A nanobody against a flagellar export chaperone

The starting design is a nanobody that lies against the helices of a flagellar export chaperone from Pseudomonadota, using all three CDR loops and part of its framework. All structures and effects described here come from computation, and none was measured in an experiment.

Target sequence, possibly a single domain: MNSAQTLMTYDAILAITGKMLAAAQNNKWDQLILLEQECRKLTDLLIKHDPEPILDKELLQKKVKIINQILADDAQIKAITEPWMIKLQDMLNANGHTRNLQHAYQPINNM

Starting nanobody: DVQLVESGGGLVQPGGSLRLSCAASESISGPDTMAWYRQGPGEQRELVAVILDDGYATYADSVKGRFTISRDNAKNMVYLLMSNLRPEDTAVYYCNRLWGEPWGQGTQVTVSS

Here is the predicted structure of the unmutated complex.
């Protein structure tokens, strides 16, 4: 996976995390679940394709900026969802199931 | 087992336009990210444009401002409108899920005077 393909994939992931944040803020939980699945698919593909190191300084700065925005979205999503998911899990238990999309190598919260 | 069939390629003069179509054999369930790729003679397949299920799109720098990706989810169609075509746009164009497999036959675009 070359630098341009890597950046385009990170851009797609950032767009998805933005939609996930909006879904969490608007209590659209079914939508959030579907978006998380798509996000996890793309982050897994980044890991599988093992992107080449970006040597161009400008492109590397662009990648870092995108990843930081993804991490910010993820942090806000977790702040909204984590307390709710813990309570829901406790209520629904007992029979019995966390990851992150962020920096290509982290799944979105594995609740 | 979704099959993707590309069409709409052809021979066009520099500065011309073409609209490529991608038909899916079945409805794609859930949020799904679609893409157009291209492969020039003796080159690796490269990502050209990406579209999310809601129409949000991003482009490779080499085509930004000239190409427009769009989709019609009701018809299971993805499109690539190519404007101001250049000889370096000559390639076989493929559509797929982003990083998906397998690949279709593609559609040839040739930009030549």
């Amino acid at each position: 996976m070359n630098s341009a393909q890597t950046l385009m994939t990170y851009d797609a992931i950032l767009a998805i995390t933005g939609k996930m944040l909006a879904a969490a803020q608007n209590n659209k939980w079914d939508q959030l679940i579907l978006l998380e699945q798509e996000c996890r698919k793309l982050t897994d593909l980044l890991i599988k394709h093992d992107p080449e190191p970006i040597l161009d300084k400008e492109l590397l700065q662009k990648k870092v900026k995108i990843i930081n925005q993804i991490l910010a979205d993820d942090a806000q999503i977790k702040a909204i969802t984590e307390p709710w998911m813990i309570k829901l899990q406790d209520m629904l238990n007992a029979n019995g199931h966390t990851r992150n999309l962020q920096h290509a190598y982290q799944p979105i919260n594995n609740m | 087992d979704v099959q993707l069939v590309e069409s709409g390629g052809g021979l066009v003069q520099p500065g011309g336009s073409l609209r490529l179509s991608c038909a899916a054999s079945e409805s794609i369930s859930g949020p799904d990210t679609m893409a157009w790729y291209r492969q020039g003679p003796g080159e690796q397949r490269e990502l050209v444009a990406v579209i999310l299920d809601d129409g949000y799109a991003t482009y490779a720098d080499s085509v930004k401002g000239r190409f427009t990706i769009s989709r019609d989810n009701a018809k299971n169609m993805v499109y690539l409108l190519m404007s101001n075509l250049r000889p370096e746009d000559t390639a076989v164009y493929y559509c797929n899920r982003l990083w998906g497999e397998p690949w279709g036959q593609g559609t040839q675009v040739t930009v030549s005077s």

Residues are numbered sequentially along each chain, not by an antibody scheme. The nanobody's CDR1 meets the target's charged E38 and K41, CDR2 covers the target's A15, I16 and K19, and CDR3 rests on its M1, Q5, T9, L42 and L45. Framework residues L47 and A60 lie against the target's M8. Each mutant is made from, and compared with, the best design so far, called the incumbent.

1. T58 in CDR2 only grazes the target's M8 and D11. What happens to binding in the T58F mutant? It is predicted to fall sharply. No reliable binding pose emerges. The ring may be hard to accommodate among these particular neighbours, but the contacts do not establish a cause.

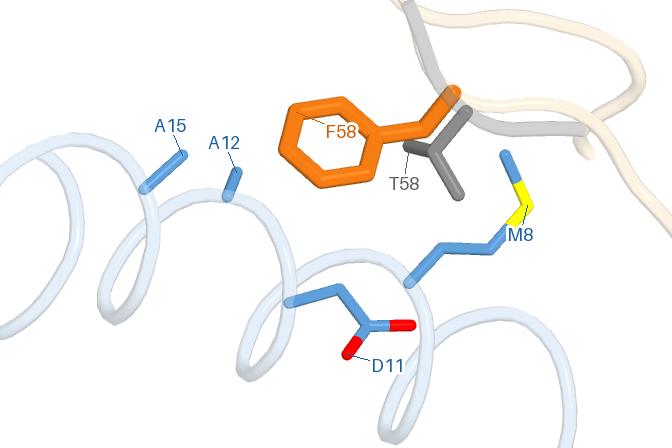
T58F near the target's M8, D11, A12 and A15, with the old side chain gray, the new one orange and target residues blue. The close-ups each come from a single predicted structure, whose polar contacts are dashed; the discussion ignores those that don't recur across predictions.

2. D54 in CDR2 lies against the target's K19 and forms a salt bridge with it. What verdict would you give D54N? Very unfavourable, as predicted binding drops steeply. The mutant cannot be placed on the target with confidence. Asparagine keeps the shape of aspartate without its charge, so the pairing with lysine is probably what matters.

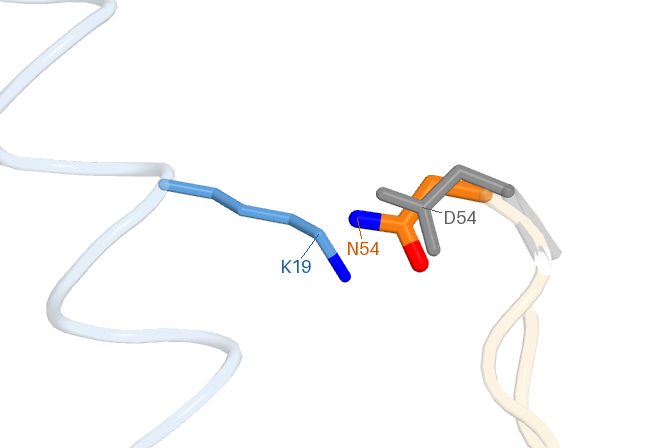
D54N and the target's K19, with the mutant laid onto the earlier design's pose.

3. T33 in CDR1 hydrogen-bonds to the target's E38 through both backbone and side chain. Would T33N be a step backward? Yes, a large one in predicted binding. The pose becomes uncertain. Asparagine can also donate hydrogen bonds, but probably not from where threonine holds its hydroxyl.

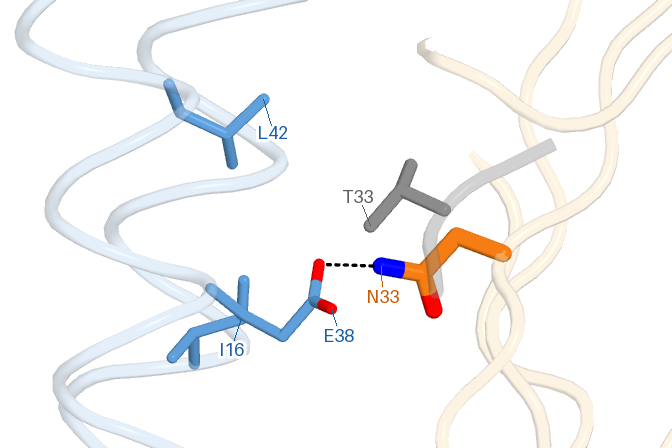
T33N with the target's I16, E38 and L42.

4. L52 in CDR2 rests on the target's I16. Does L52R tend to improve or spoil binding? It is expected to spoil it badly. No dependable pose is found. A long, positive side chain seems ill suited to a nonpolar patch bordered by the target's positive K19.

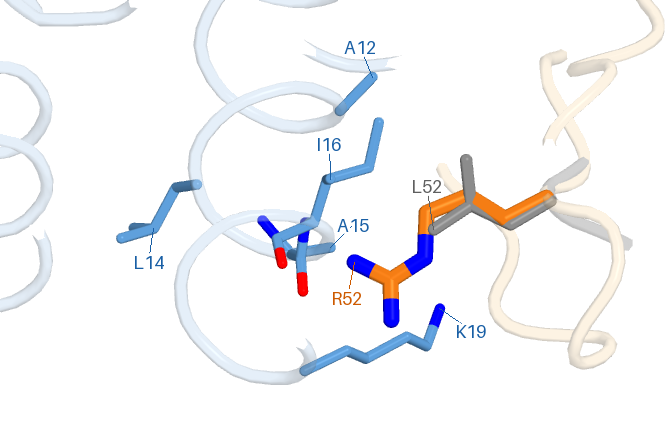
L52R, laid onto the earlier design's pose, with the target's A12, A15, I16 and K19.

5. D54 pairs with the target's K19, and L98 in CDR3 leans on the target's L42. What happens when D54S and L98I are combined? Binding likely goes far down. The complex has no convincing arrangement. Losing the charge at 54 could be enough, as D54N suggests, so L98I cannot be judged separately.

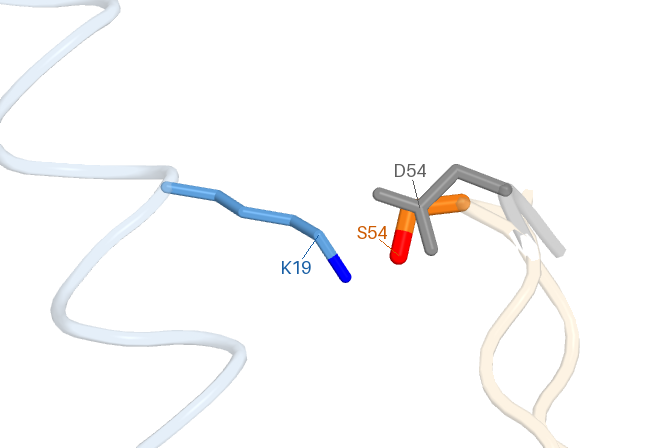
D54S beside the target's K19, with the mutant laid onto the earlier design's pose.

6. L52S puts a small polar residue where leucine meets the target's I16. What is your verdict? Strongly unfavourable for predicted binding. Again the pose is unreliable. With both serine and arginine faring poorly, the position appears to need a sizeable nonpolar side chain.

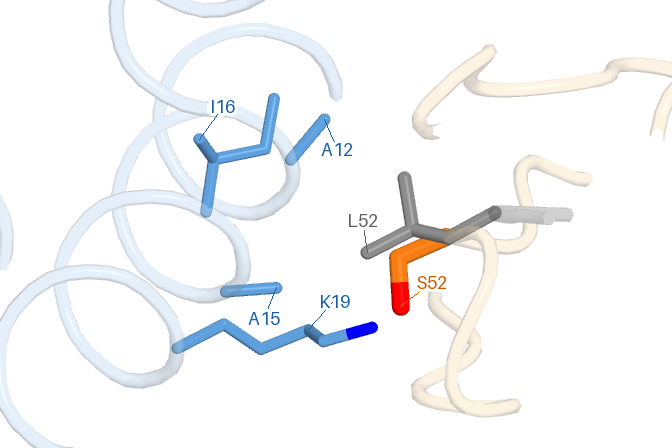
L52S with the target's A12, A15, I16 and K19.

7. P31 in CDR1 brushes the target's L34 and E38. Would P31S set the binder back? No, predicted binding more or less stands still. Serine keeps only a faint contact with E38, which suggests that this position contributes little here. The change is not kept.

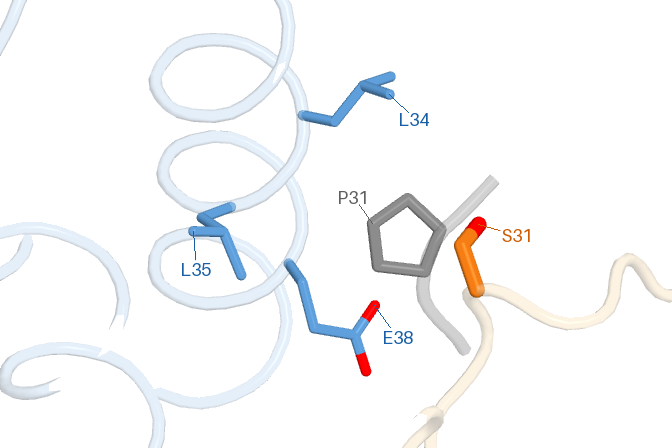
P31S near the target's L34, L35 and E38.

8. W99 in CDR3 lies on the target's M1, Q5 and L45 and hydrogen-bonds to its T9. Does W99F help or harm binding? It seems to do neither in the prediction. Phenylalanine gives up the hydrogen bond but rests against the target's M1, T9 and L45, so aromatic packing may be the main requirement. The incumbent keeps W99.

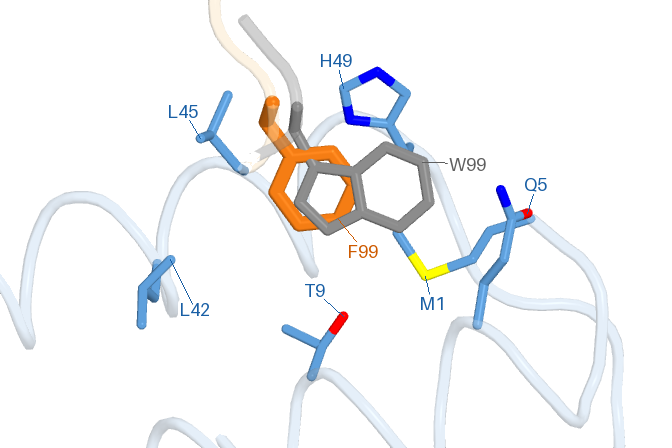
W99F among the target's M1, Q5, T9, L42, L45 and H49.

9. L98 makes a nonpolar contact with the target's L42. What happens to binding with L98E? It is computed to go down a long way. No trustworthy pose remains. Burying a carboxylate against leucine probably costs it its surrounding water with no partner in return.

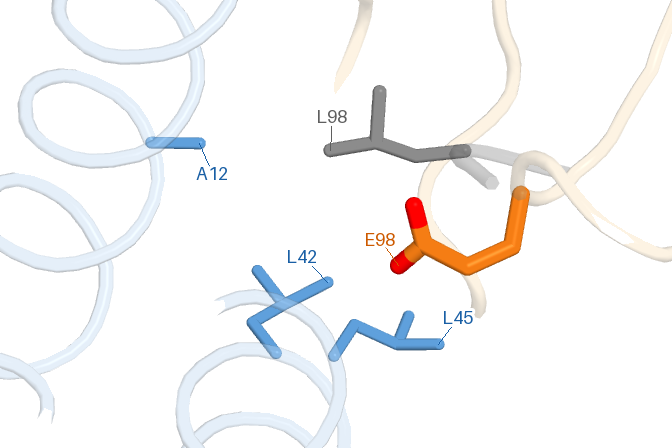
L98E, laid onto the earlier design's pose, with the target's A12, L42 and L45.

10. D54 bridges to the target's K19, while Y59 in CDR2 hardly reaches the target's M8. How would you rate D54N together with Y59F? Very unfavourably, since predicted binding is much weaker. The pose is in doubt, as with D54N alone. Y59F offers no rescue, and its own effect is unknown.

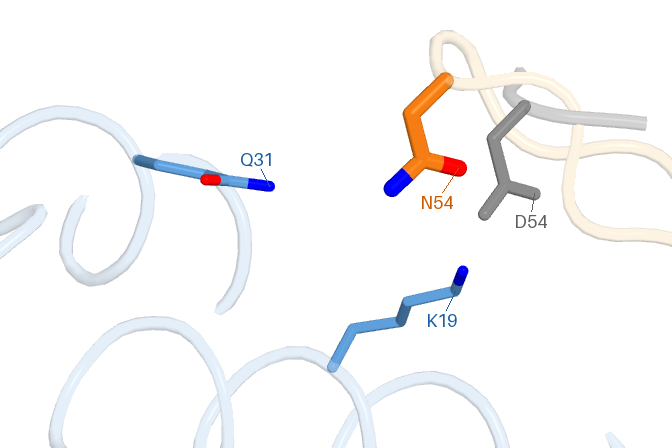
D54N with the target's K19 and Q31.

11. In CDR2, L52 contacts the target's I16 and Y56 its A15. Would L52I with Y56F be a step backward? No, it is a predicted step forward, and this mutant becomes the incumbent. I52 spans the target's A12, A15, I16 and K19, while F56 stays on A15. The nanobody's D53 gains a salt bridge with K19, and its T58 settles on the target's M8 and hydrogen-bonds to D11. The loop seems to seat more closely, though neither change can be credited alone.

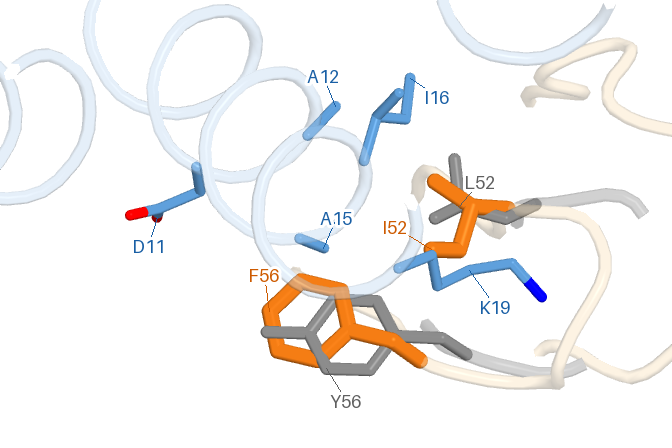
L52I and Y56F with the target's D11, A12, A15, I16 and K19.

12. The incumbent's F56 sits on the target's A15. Does F56T improve or spoil binding? It is predicted to improve it, and the change is carried forward. Threonine scarcely touches A15, while the nanobody's L98 gains contact with the target's T9. A smaller residue may let the binder settle better, but the local contacts do not explain the gain.

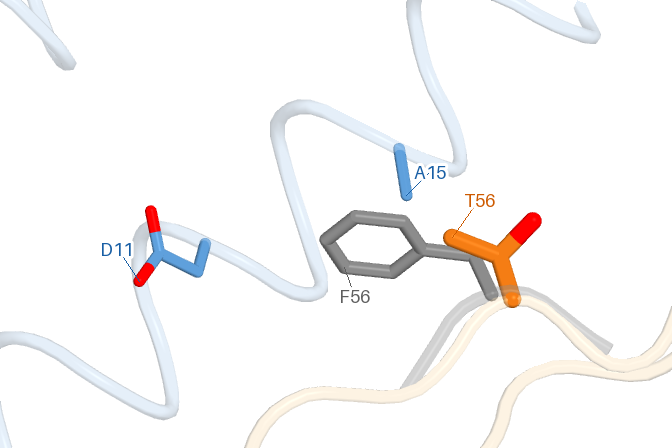
F56T near the target's D11 and A15.

13. T33 still makes its hydrogen bonds to the target's E38. What happens to binding with T33A? It likely falls far below the incumbent's. The pose shifts, leaving alanine with only a faint touch on the target's L42. The nanobody's P31 leaves the target's L34 and E38, and its D53 comes close to the like-charged E38. New hydrogen bonds from the nanobody's G30 and Y37 to the target's K41 and Q5 do not compensate. Together with T33N, this suggests that threonine anchors CDR1.

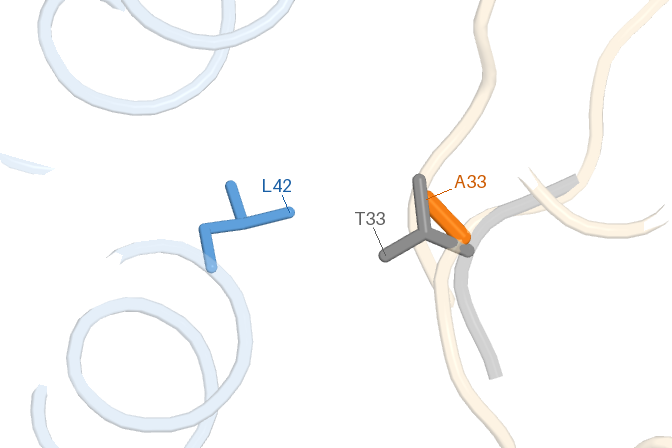
T33A and the target's L42, with the old binder laid onto the new pose.

14. L98 now rests on both T9 and L42 of the target. What verdict does L98A deserve? A very unfavourable one, with far weaker predicted binding. Alanine only skims the target's L42 and L45. Being nonpolar is apparently not enough, and the side chain must also fill the space.

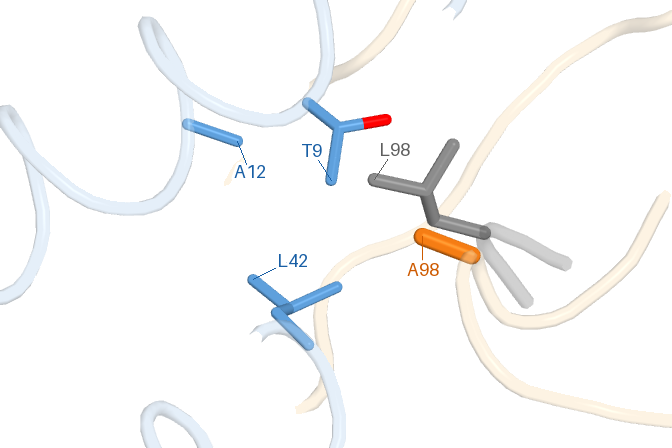
L98A with the target's T9, A12 and L42.

15. D32 in CDR1 forms a salt bridge with the target's K41 but lies near its like-charged E38, and D53 in CDR2 pairs with the target's K19. Would D32W with D53G be a step backward? Yes, predicted binding worsens. W32 just reaches E38, G53 has no lasting contact, and the nanobody's L98 leaves the target's T9. Its R97 gains a salt bridge with E38, which seems not to offset these losses. The blame cannot be divided between the changes.

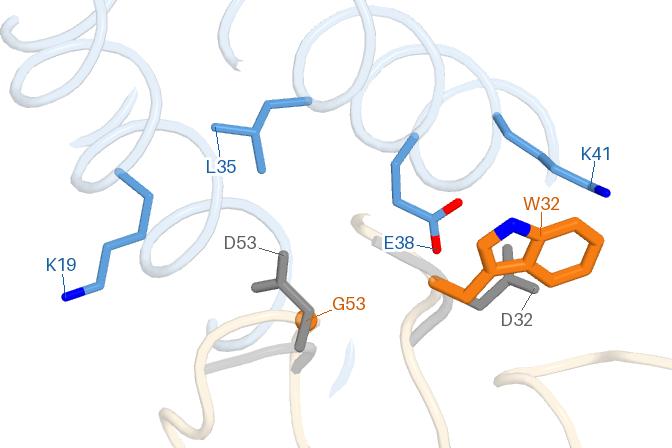
D32W and D53G with the target's K19, L35, E38 and K41.

16. In the incumbent, T58 lies against the target's M8 and D11. Does T58F help or harm binding here? It is expected to help, and the mutant becomes the incumbent. The ring covers the target's D11, A12 and A15, and the nanobody's V50 gains contact with M8. The same change fared badly in the starting design, which had L52 and Y56. Replacing the large ring at 56 may have freed room over A15, although I52 could also contribute.

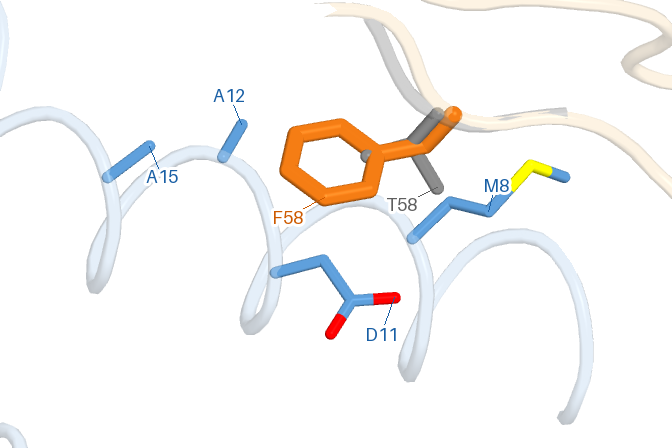
T58F with the target's M8, D11, A12 and A15.

17. D53 shares the target's K19 with D54, each forming a salt bridge. What happens to binding with D53N? It likely goes up, and the change is kept. N53 makes a backbone hydrogen bond with the target's E38. The nanobody's P31, T33 and Y37 gain packing on the target's Q37, L42 and Q5, respectively, and its D32 no longer crowds E38. T33 loses its backbone hydrogen bond, and I52 leaves the target's A15. A neutral residue probably approaches the acidic E38 more easily, while D54 still pairs with K19.

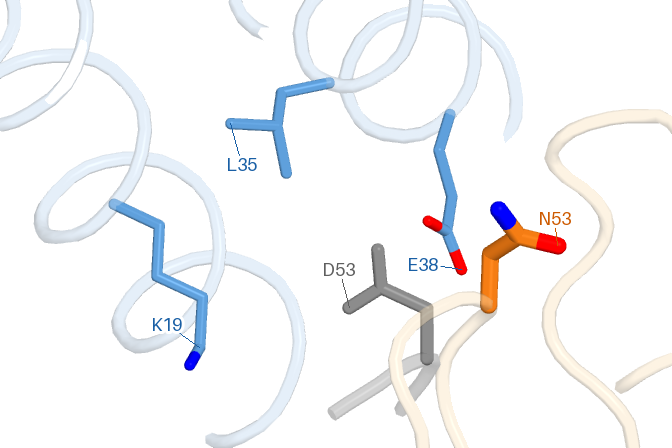
D53N with the target's K19, L35 and E38.

The best design overall carries L52I, D53N, Y56T and T58F. Its interface is modelled with confidence, and it is predicted to bind far better than the starting nanobody.

Final nanobody: DVQLVESGGGLVQPGGSLRLSCAASESISGPDTMAWYRQGPGEQRELVAVIINDGTAFYADSVKGRFTISRDNAKNMVYLLMSNLRPEDTAVYYCNRLWGEPWGQGTQVTVSS

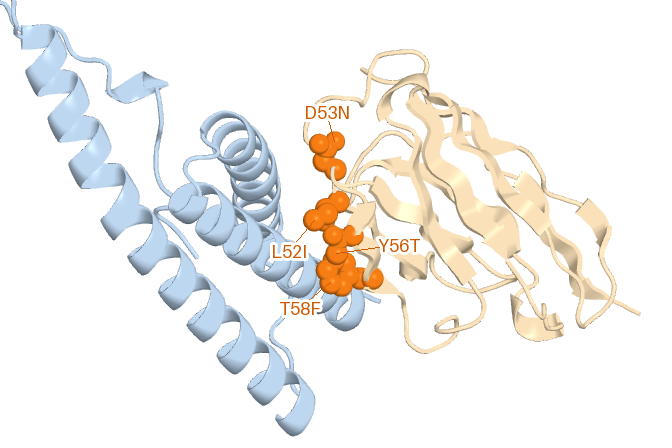
The final complex, with the target pale blue, the binder pale orange and side chains that differ from the start as orange spheres.

For this target, the predictions favour nonpolar packing along its helices, held in place by a few polar anchors. The binder does best with isoleucine at 52 over the target's A12 and I16, leucine at 98 near the target's T9 and L42, and an aromatic residue at 99 against the target's L45. Phenylalanine at 58 suits the target's D11, A12 and A15 when accompanied by I52 and the small T56. The anchors are the binder's D54, paired with the target's K19, and its T33, hydrogen-bonded to the target's E38. The binder's D32 also pairs with the target's K41, though it was never changed alone, and neutral asparagine is preferred to aspartate at 53.

The predictions argue against removing the charge at 54, replacing T33, putting charged or very small residues at 52 or 98, and adding a ring at 58 to the otherwise unchanged starting loop.